Engineer: The target is spore coat protein I from Clostridium botulinum CFSAN001627, or possibly one domain of it: MDNNDIWVIDFDKCKYDYCALDISYCLRRLLRRDGTKWNVELTINFLNQYEKYNTLTIDDYKYILSYLAFPQKYWKISRDYYANISKCNKKAFMSLIEKAVVQHEDQLTFARKFTEYIEFKFGVKL

The starting binder is a nanobody of 126 residues: QVQLQESGGGLVQAGGSLRLSCAASGNTEGIILMGWYRQAPGKERELVASIESSGTINYADSVKGRFTISRDNAKNTVYLQMNSLKPEDTAVYYCAALKFEYDGSNPPSSRLKTYWGQGTQVTVSS

Here is the predicted structure of the unmutated complex.
Amino acid sequence: MDNNDIWVIDFDKCKYDYCALDISYCLRRLLRRDGTKWNVELTINFLNQYEKYNTLTIDDYKYILSYLAFPQKYWKISRDYYANISKCNKKAFMSLIEKAVVQHEDQLTFARKFTEYIEFKFGVKL
Amino acid sequence: QVQLQESGGGLVQAGGSLRLSCAASGNTEGIILMGWYRQAPGKERELVASIESSGTINYADSVKGRFTISRDNAKNTVYLQMNSLKPEDTAVYYCAALKFEYDGSNPPSSRLKTYWGQGTQVTVSS
């Protein structure tokens, strides 16, 4: 089984940020696809399969949650607005923000459910 | 609906052992995690041990090396073997399960739901 191909040379040098970041990046791409719609089961199943071969700590789970809950669409829109402020149409910017808010609801629901899972799994309150 | 039935509690002297069992019945498909929590008088409920359907196990630091959680998948039953019991282990022990449930919508929407048993008393005398 080749889930190890992803981490072969760097495992003894794999830091928390590297492993959790790669997982988070992969999960975010999957969760933004139309067919998945931020499905929390997909995320938990993915992590359960990963954990058959690699231990994930509560800190790894916190990192993954934080990364996936981060409003990247808002950040990107804000960055582009300030980078081109002299060319920015305020109505167009607000329209993009409003669209991002609508799409954000699935992400918020995901974050709530994933938080409940982590809290139950580790016996903590986040 | 899932019903959780604990058994195996009782009174035991310090240094003794008990084995708790928790049988899950009803609609058990979709259970992703089962575990044991405990609550001593005047204290908050705390994780003792959890086991995922994948086999991943977590223990509270206070019980590591003394308690062992295991699962019989054919019977939907989890066990907690408690060795080297201390008076501090006196509590009501609750079985808990975390389950995905679908609401029948299109596209499917799932909920994470927690089920709790009624609890079984464990008393460790000095």
């Amino acid at each position: 089984m080749d889930n190890n191909d992803i981490w072969v040379i760097d495992f003894d040098k794999c830091k928390y940020d590297y492993c959790a970041l790669d997982i988070s990046y992969c999960l975010r791409r999957l969760l933004r696809r139309d067919g998945t719609k931020w499905n929390v089961e997909l995320t938990i199943n993915f992590l359960n399969q990963y954990e058959k071969y690699n231990t994930l700590t509560i800190d790894d789970y916190k990192y993954i949650l934080s990364y996936l809950a981060f409003p990247q669409k808002y950040w990107k829109i804000s960055r582009d607005y300030y980078a081109n402020i002299s060319k920015c149409n305020k109505k167009a910017f607000m329209s993009l923000i409003e669209k991002a808010v609508v799409q954000h609801e699935d992400q918020l629901t995901f974050a709530r459910k994933f938080t409940e899972y982590i809290e139950f799994k580790f016996g903590v309150k986040l | 609906q899932v019903q959780l039935q604990e058994s195996g509690g009782g009174l035991v002297q310090a240094g003794g052992s008990l084995r708790l069992s928790c049988a899950a019945s009803g609609n058990t498909e979709g259970i992703i995690l089962m575990g044991w929590y405990r609550q001593a008088p005047g204290k908050e409920r705390e994780l003792v041990a959890s086991i995922e359907s994948s086999g991943t196990i977590n223990y509270a630091d206070s019980v590591k090396g003394r308690f062992t959680i295991s699962r019989d998948n054919a019977k939907n039953t989890v066990y907690l073997q408690m060795n080297s019991l201390k008076p501090e282990d006196t509590a009501v022990y609750y079985c808990a399960a975390l389950k995905f449930e679908y609401d029948g919508s299109n596209p499917p929407s799932s909920r994470l739901k927690t089920y709790w048993g009624q609890g079984t008393q464990v008393t460790v005398s000095s």

Where do they meet?

Analyst: Mainly on two helical stretches of the target, one running from Val40 to Lys52 and the other from Lys113 to Phe122. All three of the nanobody's CDR loops take part, along with framework residues Tyr37 and Leu47. Numbering is sequential along each chain and follows no antibody scheme. Every structure and outcome here comes from computation rather than experiment.

Engineer: The first round makes two replacements in the binder, L33F and S54K. Do they sacrifice binding strength?

Analyst: Yes, a great deal of predicted strength is lost. Leu33 in CDR1 lies against target Phe120 and Lys121, and Ser54 in CDR2 against target Asn48. The variant has no reliable pose, so crowding by either larger side chain is only a guess. The starting sequence remains the working design.

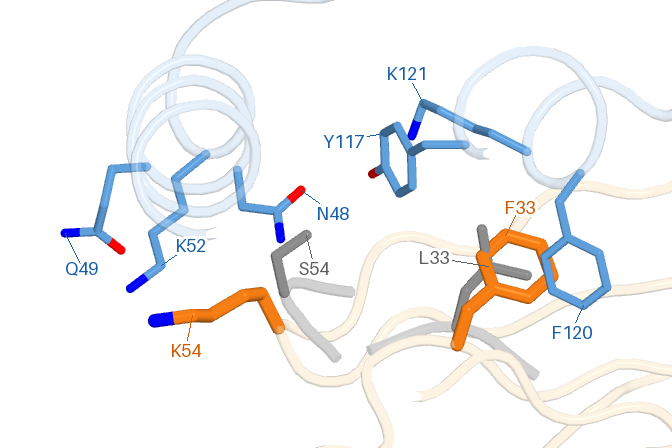
L33F and S54K near target Asn48, Phe120 and Lys121, with old side chains in gray, new ones in orange and target residues in blue. Here and below, any dashes link polar atoms that lie close in one sampled model; only those that persist from model to model count as bonds in the text.

Engineer: Determine whether binding rises after I32Y and S54L.

Analyst: No, it is predicted to fall, and neither is kept. Ile32 in CDR1 rests on target Ile44 and Tyr117. Both replacements add bulk, and leucine also removes a hydroxyl beside target Asn48, but the pose is too uncertain to show which matters.

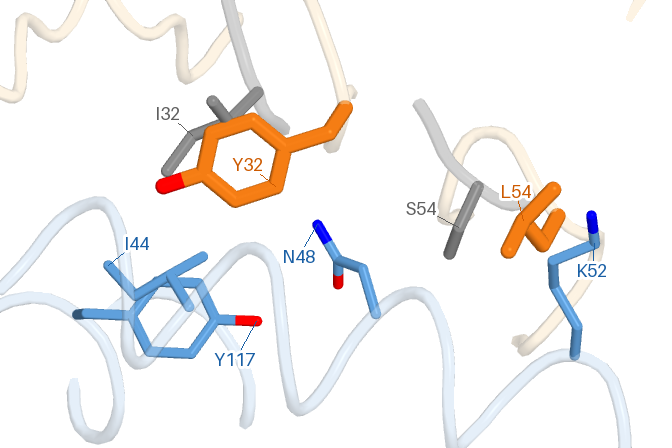
I32Y and S54L with target Ile44, Asn48 and Tyr117.

Engineer: Describe the binding consequence of the L98A and Y102R variant.

Analyst: Decline, as modelled, so both are dropped. In CDR3, Leu98 sits against target Tyr117 and Phe120, while Tyr102 hydrogen-bonds to target Glu41. No dependable pose emerges. Alanine probably gives up useful hydrophobic surface, and arginine's charge, attractive on paper beside a glutamate, does not rescue the pair.

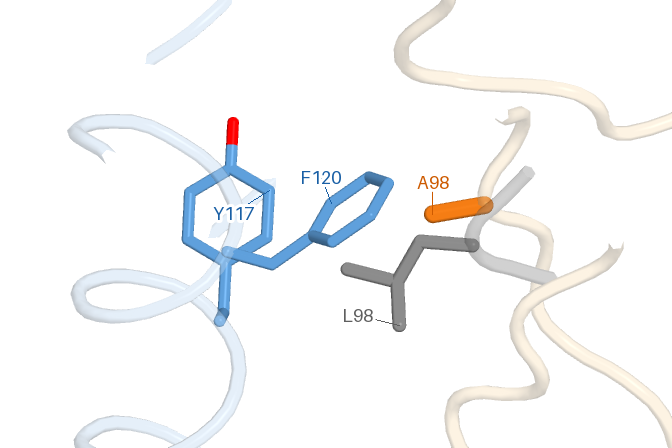
L98A with target Tyr117 and Phe120.

Engineer: Do I32W and A97Y cost binding strength?

Analyst: Yes, predicted strength drops, and the working design stands. Trp32 keeps target Ile44 and reaches Asn45 and Asn48, but loses Tyr117. Position 97 in CDR3 only grazes target Phe120, as alanine or tyrosine. Touching more residues need not mean fitting better.

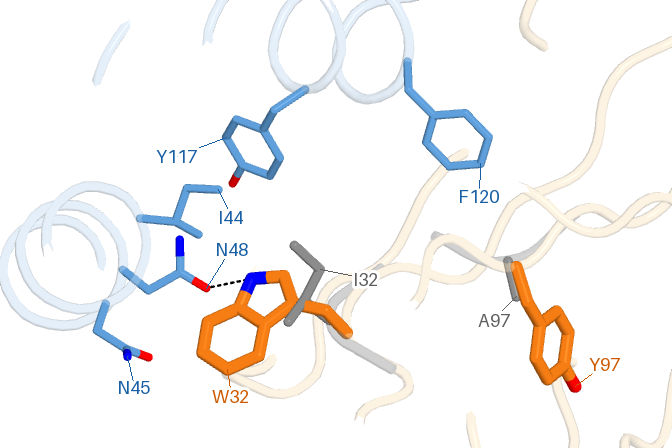
I32W and A97Y with target Ile44, Asn45, Asn48, Tyr117 and Phe120.

Engineer: Does binding rise with I32L and S53R?

Analyst: No, the prediction stays about flat, and the pair is set aside. Leu32 holds on to target Ile44 but lets go of Tyr117. Ser53 in CDR2 has no consistent partner, and arginine there merely brushes target Asn45.

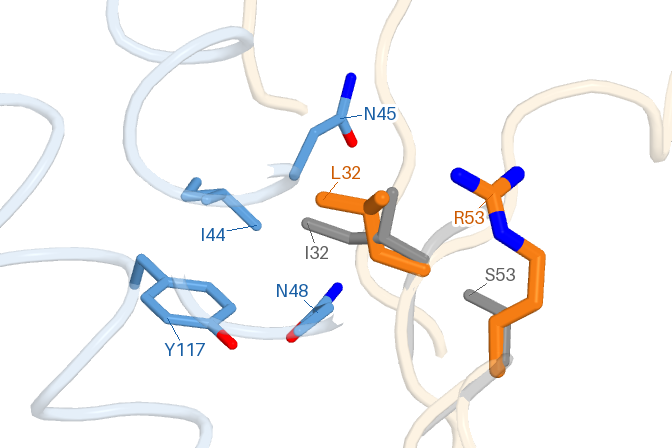
I32L and S53R with target Ile44, Asn45 and Tyr117.

Engineer: A verdict on the binding consequence of L33A with S53R?

Analyst: Improvement, in the prediction, and this becomes the working design. Ala33 keeps target Phe120 while releasing Lys121, and Arg53 now forms a salt bridge with target Glu41. Elsewhere, binder Ser110 gains a hydrogen bond to target Lys113, and binder Tyr37 shifts its packing from target Phe120 to Gly123. Arginine made no such bridge in the previous round, so the smaller residue at 33 may let the binder settle into a position that allows it.

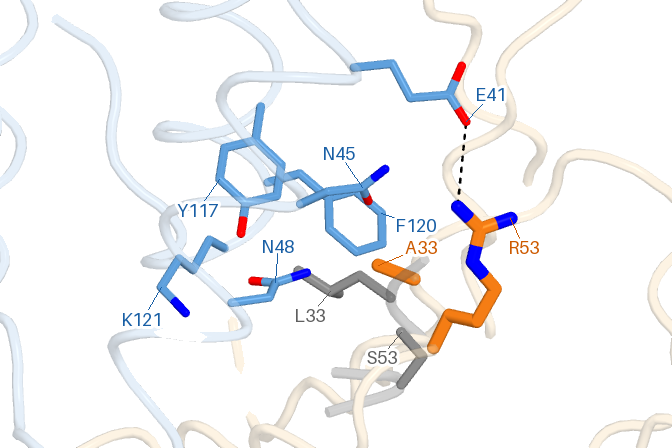
L33A and S53R with target Glu41, Asn45, Phe120 and Lys121.

Engineer: Is strength sacrificed by E52T and N58T?

Analyst: No, predicted strength is roughly preserved, though neither is adopted. Glu52 in CDR2 hydrogen-bonds to target Asn48 and Tyr117 and pairs with Lys121, but it also sits near the like charge of target Glu51. Threonine gives up those bonds and that repulsion together, which may cancel out. Thr58, also in CDR2, resembles the asparagine in bonding to target Lys121 and lying against Phe122. Binder Ile32 regains packing on target Tyr117.

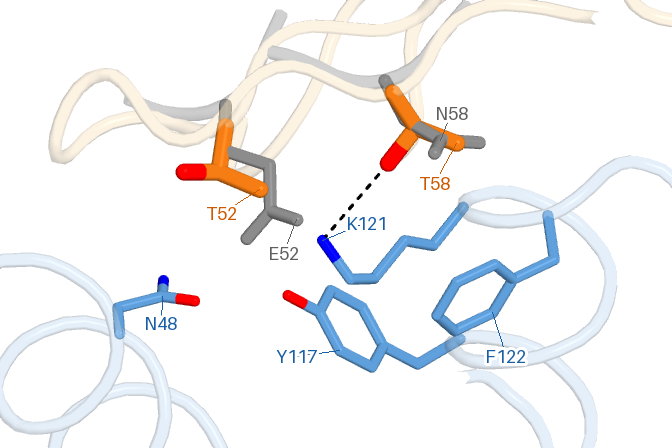
E52T and N58T with target Asn48, Tyr117, Lys121 and Phe122.

Engineer: Determine whether binding rises after I32L and F100I.

Analyst: Yes, it is computed to rise, and both join the working design. Position 32 makes only light contact either way, moving from target Ile44 and Tyr117 to Glu41 and Ile44. In CDR3, Ile100 keeps the phenylalanine's contact with target Glu41 but loses Val40. The gains appear nearby, where binder Arg53 hydrogen-bonds to target Asn45 and binder Tyr102 recovers its bond to Glu41. The new side chains may leave room for those polar contacts, but neither can take sole credit.

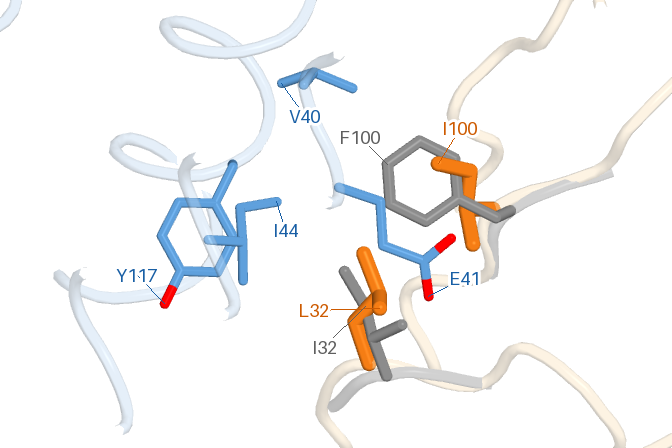
F100I and I32L with target Val40, Glu41, Ile44 and Tyr117.

Engineer: Sum up the effect of A96I and Y102H on binding.

Analyst: Decline, and a steep one in the prediction, so both are discarded. Ala96 in CDR3 lies directly against target Phe120, where a branched side chain may not fit. Histidine is shorter than Tyr102 and might not reach target Glu41. With no trustworthy pose, both ideas remain inferences.

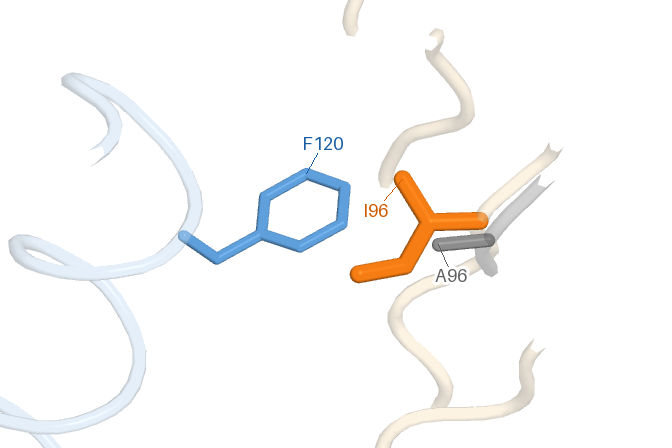
A96I with target Phe120.

Engineer: Do S54T and L112R give up binding strength?

Analyst: Yes, the predicted loss is large, and the working design is unchanged. Leu112 in CDR3 rests on target Lys113 and Tyr117, so arginine could put a positive charge beside another. Threonine adds a methyl group next to target Asn48. The variant cannot be placed with confidence, which leaves the cause open.

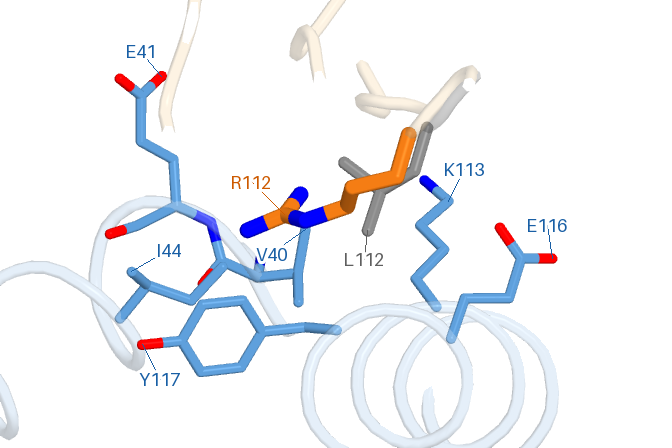
L112R, laid onto the earlier design's pose, with target Lys113, Glu116 and Tyr117.

Engineer: Does binding go up after A33Y and Y102R?

Analyst: No, it falls sharply in the model, and both are rejected. There is no credible pose showing what becomes of Ala33's contact with target Phe120 or Tyr102's bond to target Glu41. Both aromatics tried at 33 accompany large losses while alanine accompanies a gain, which suggests limited space there.

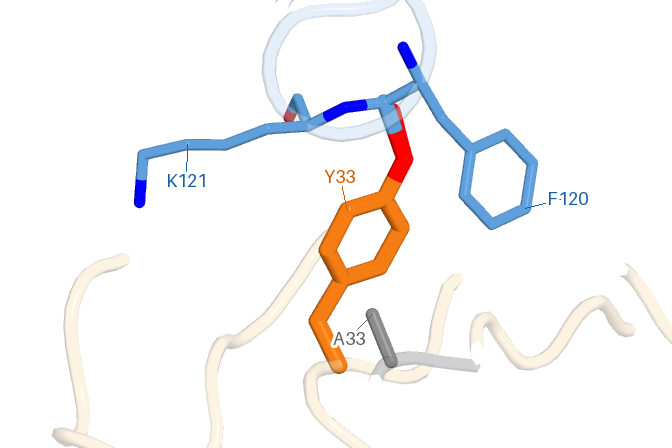
A33Y with target Phe120 and Lys121.

Engineer: Describe the binding consequence of A96D with L98Y.

Analyst: Decline, predicted to be severe, so neither goes forward. Ala96 and Leu98 both press on target Phe120, and Leu98 also meets Tyr117. The new arrangement is unresolved, but aspartate would plausibly bury a charge against an aromatic ring, and tyrosine may be too bulky.

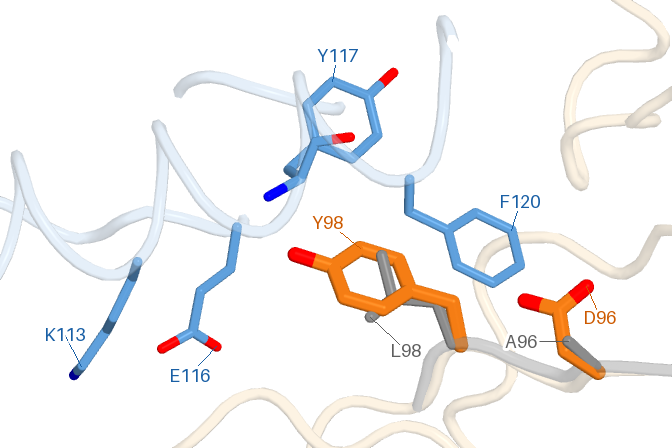
L98Y and A96D, laid onto the earlier design's pose, with target Tyr117 and Phe120.

Engineer: Do L98D and I100T sacrifice strength?

Analyst: Yes, heavily by prediction, and the working design holds. Aspartate brings charge to the aromatic patch of target Tyr117 and Phe120, and threonine offers less nonpolar surface to target Glu41. No firm pose confirms either explanation. Smaller, larger and charged residues at 98 all appear in weaker variants, suggesting that leucine suits both the shape and the chemistry.

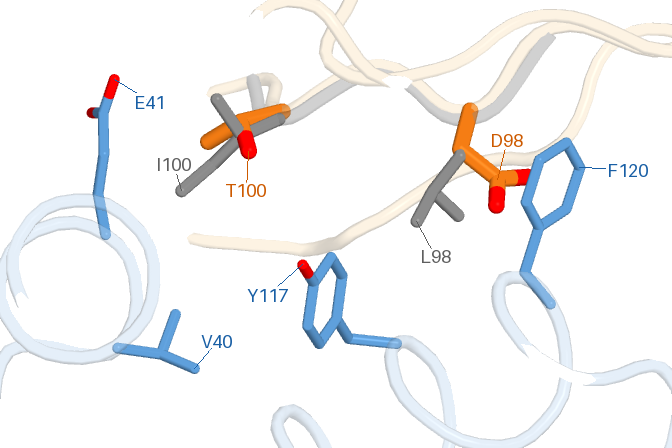
L98D and I100T, laid onto the earlier design's pose, with target Glu41, Tyr117 and Phe120.

Engineer: Determine whether binding rises after N58F and T114Q.

Analyst: No, predicted binding stays about level, and the pair is not retained. Phe58 lies against target Phe122 as the asparagine does, and Gln114 in CDR3 takes over the threonine's contact with target Phe120. Both positions seem tolerant of these larger side chains.

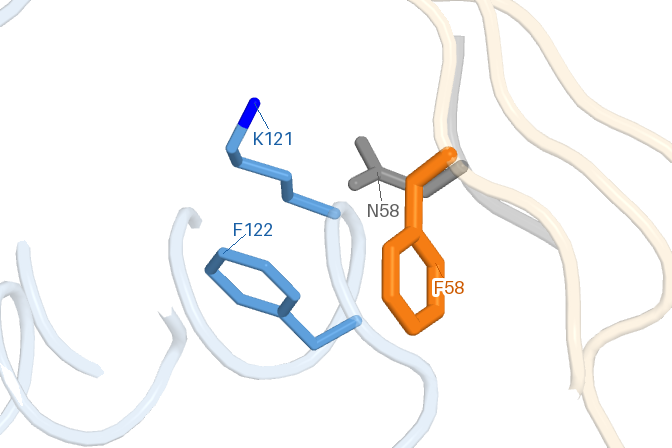
N58F with target Lys121 and Phe122.

Engineer: What do E52T and T56I do to binding?

Analyst: Improvement, as computed, and both are carried forward. Thr52 gives up the salt bridge to target Lys121 and the bond to Tyr117, but avoids the repulsion from Glu51 and hydrogen-bonds to Asn48. Thr56 in CDR2 only skims target Glu51 and Lys121, whereas Ile56 settles against target Asn48, Glu51 and Lys52, probably using their carbon-rich portions. Since E52T was part of a neutral pair earlier, Ile56 is a plausible source of the gain, though it is never tested alone.

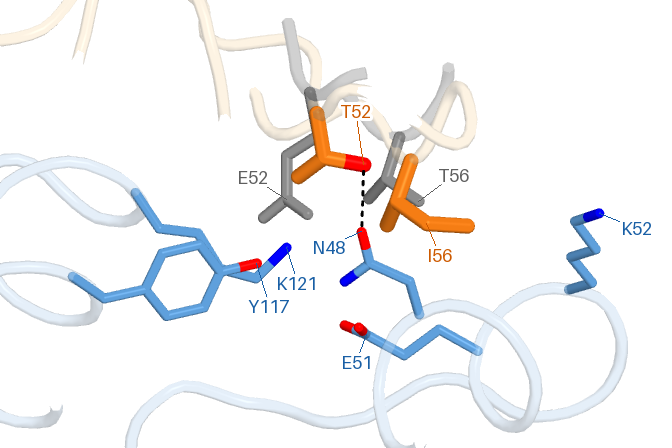
E52T and T56I with target Asn48, Glu51, Lys52, Tyr117 and Lys121.

Engineer: Which design is best overall?

Analyst: The one carrying I32L, L33A, E52T, S53R, T56I and F100I. It is predicted to bind far better than the start, with a confidently modelled interface. Its sequence is: QVQLQESGGGLVQAGGSLRLSCAASGNTEGILAMGWYRQAPGKERELVASITRSGIINYADSVKGRFTISRDNAKNTVYLQMNSLKPEDTAVYYCAALKIEYDGSNPPSSRLKTYWGQGTQVTVSS

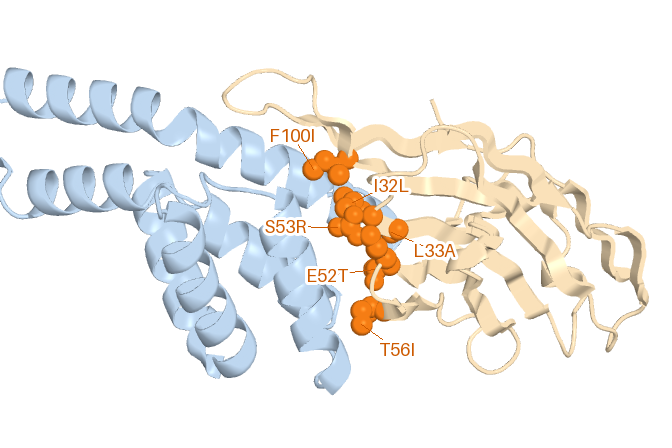
The whole final complex, with the target in pale blue, the binder in pale orange and side chains that differ from the start as orange spheres.

Engineer: What does this target want from a binder?

Analyst: The predictions favor compact nonpolar side chains around target Phe120 and Tyr117, with alanine at binder positions 33 and 96 and leucine at 98 and 112. Binder Tyr37, Ser50 and Asn58 hydrogen-bond to the backbone of target Phe120 and Lys121, while binder Leu47 covers Phe122 and binder Ser110 bonds to Lys113.

On the other helix, they favor Arg53 and Tyr102 as polar partners for target Glu41, flanked by aliphatic Leu32 and Ile100. Target Asn48 is met by small, polar Thr52 and Ser54, with hydrophobic Ile56 alongside.

They disfavor variants with aromatics at binder positions 32 or 33, larger residues at 54 or 96, charge at 96, 98 or 112, or a replacement for Leu98 or Tyr102. Because every replacement comes paired with another, these warnings are firmest where they recur with different partners.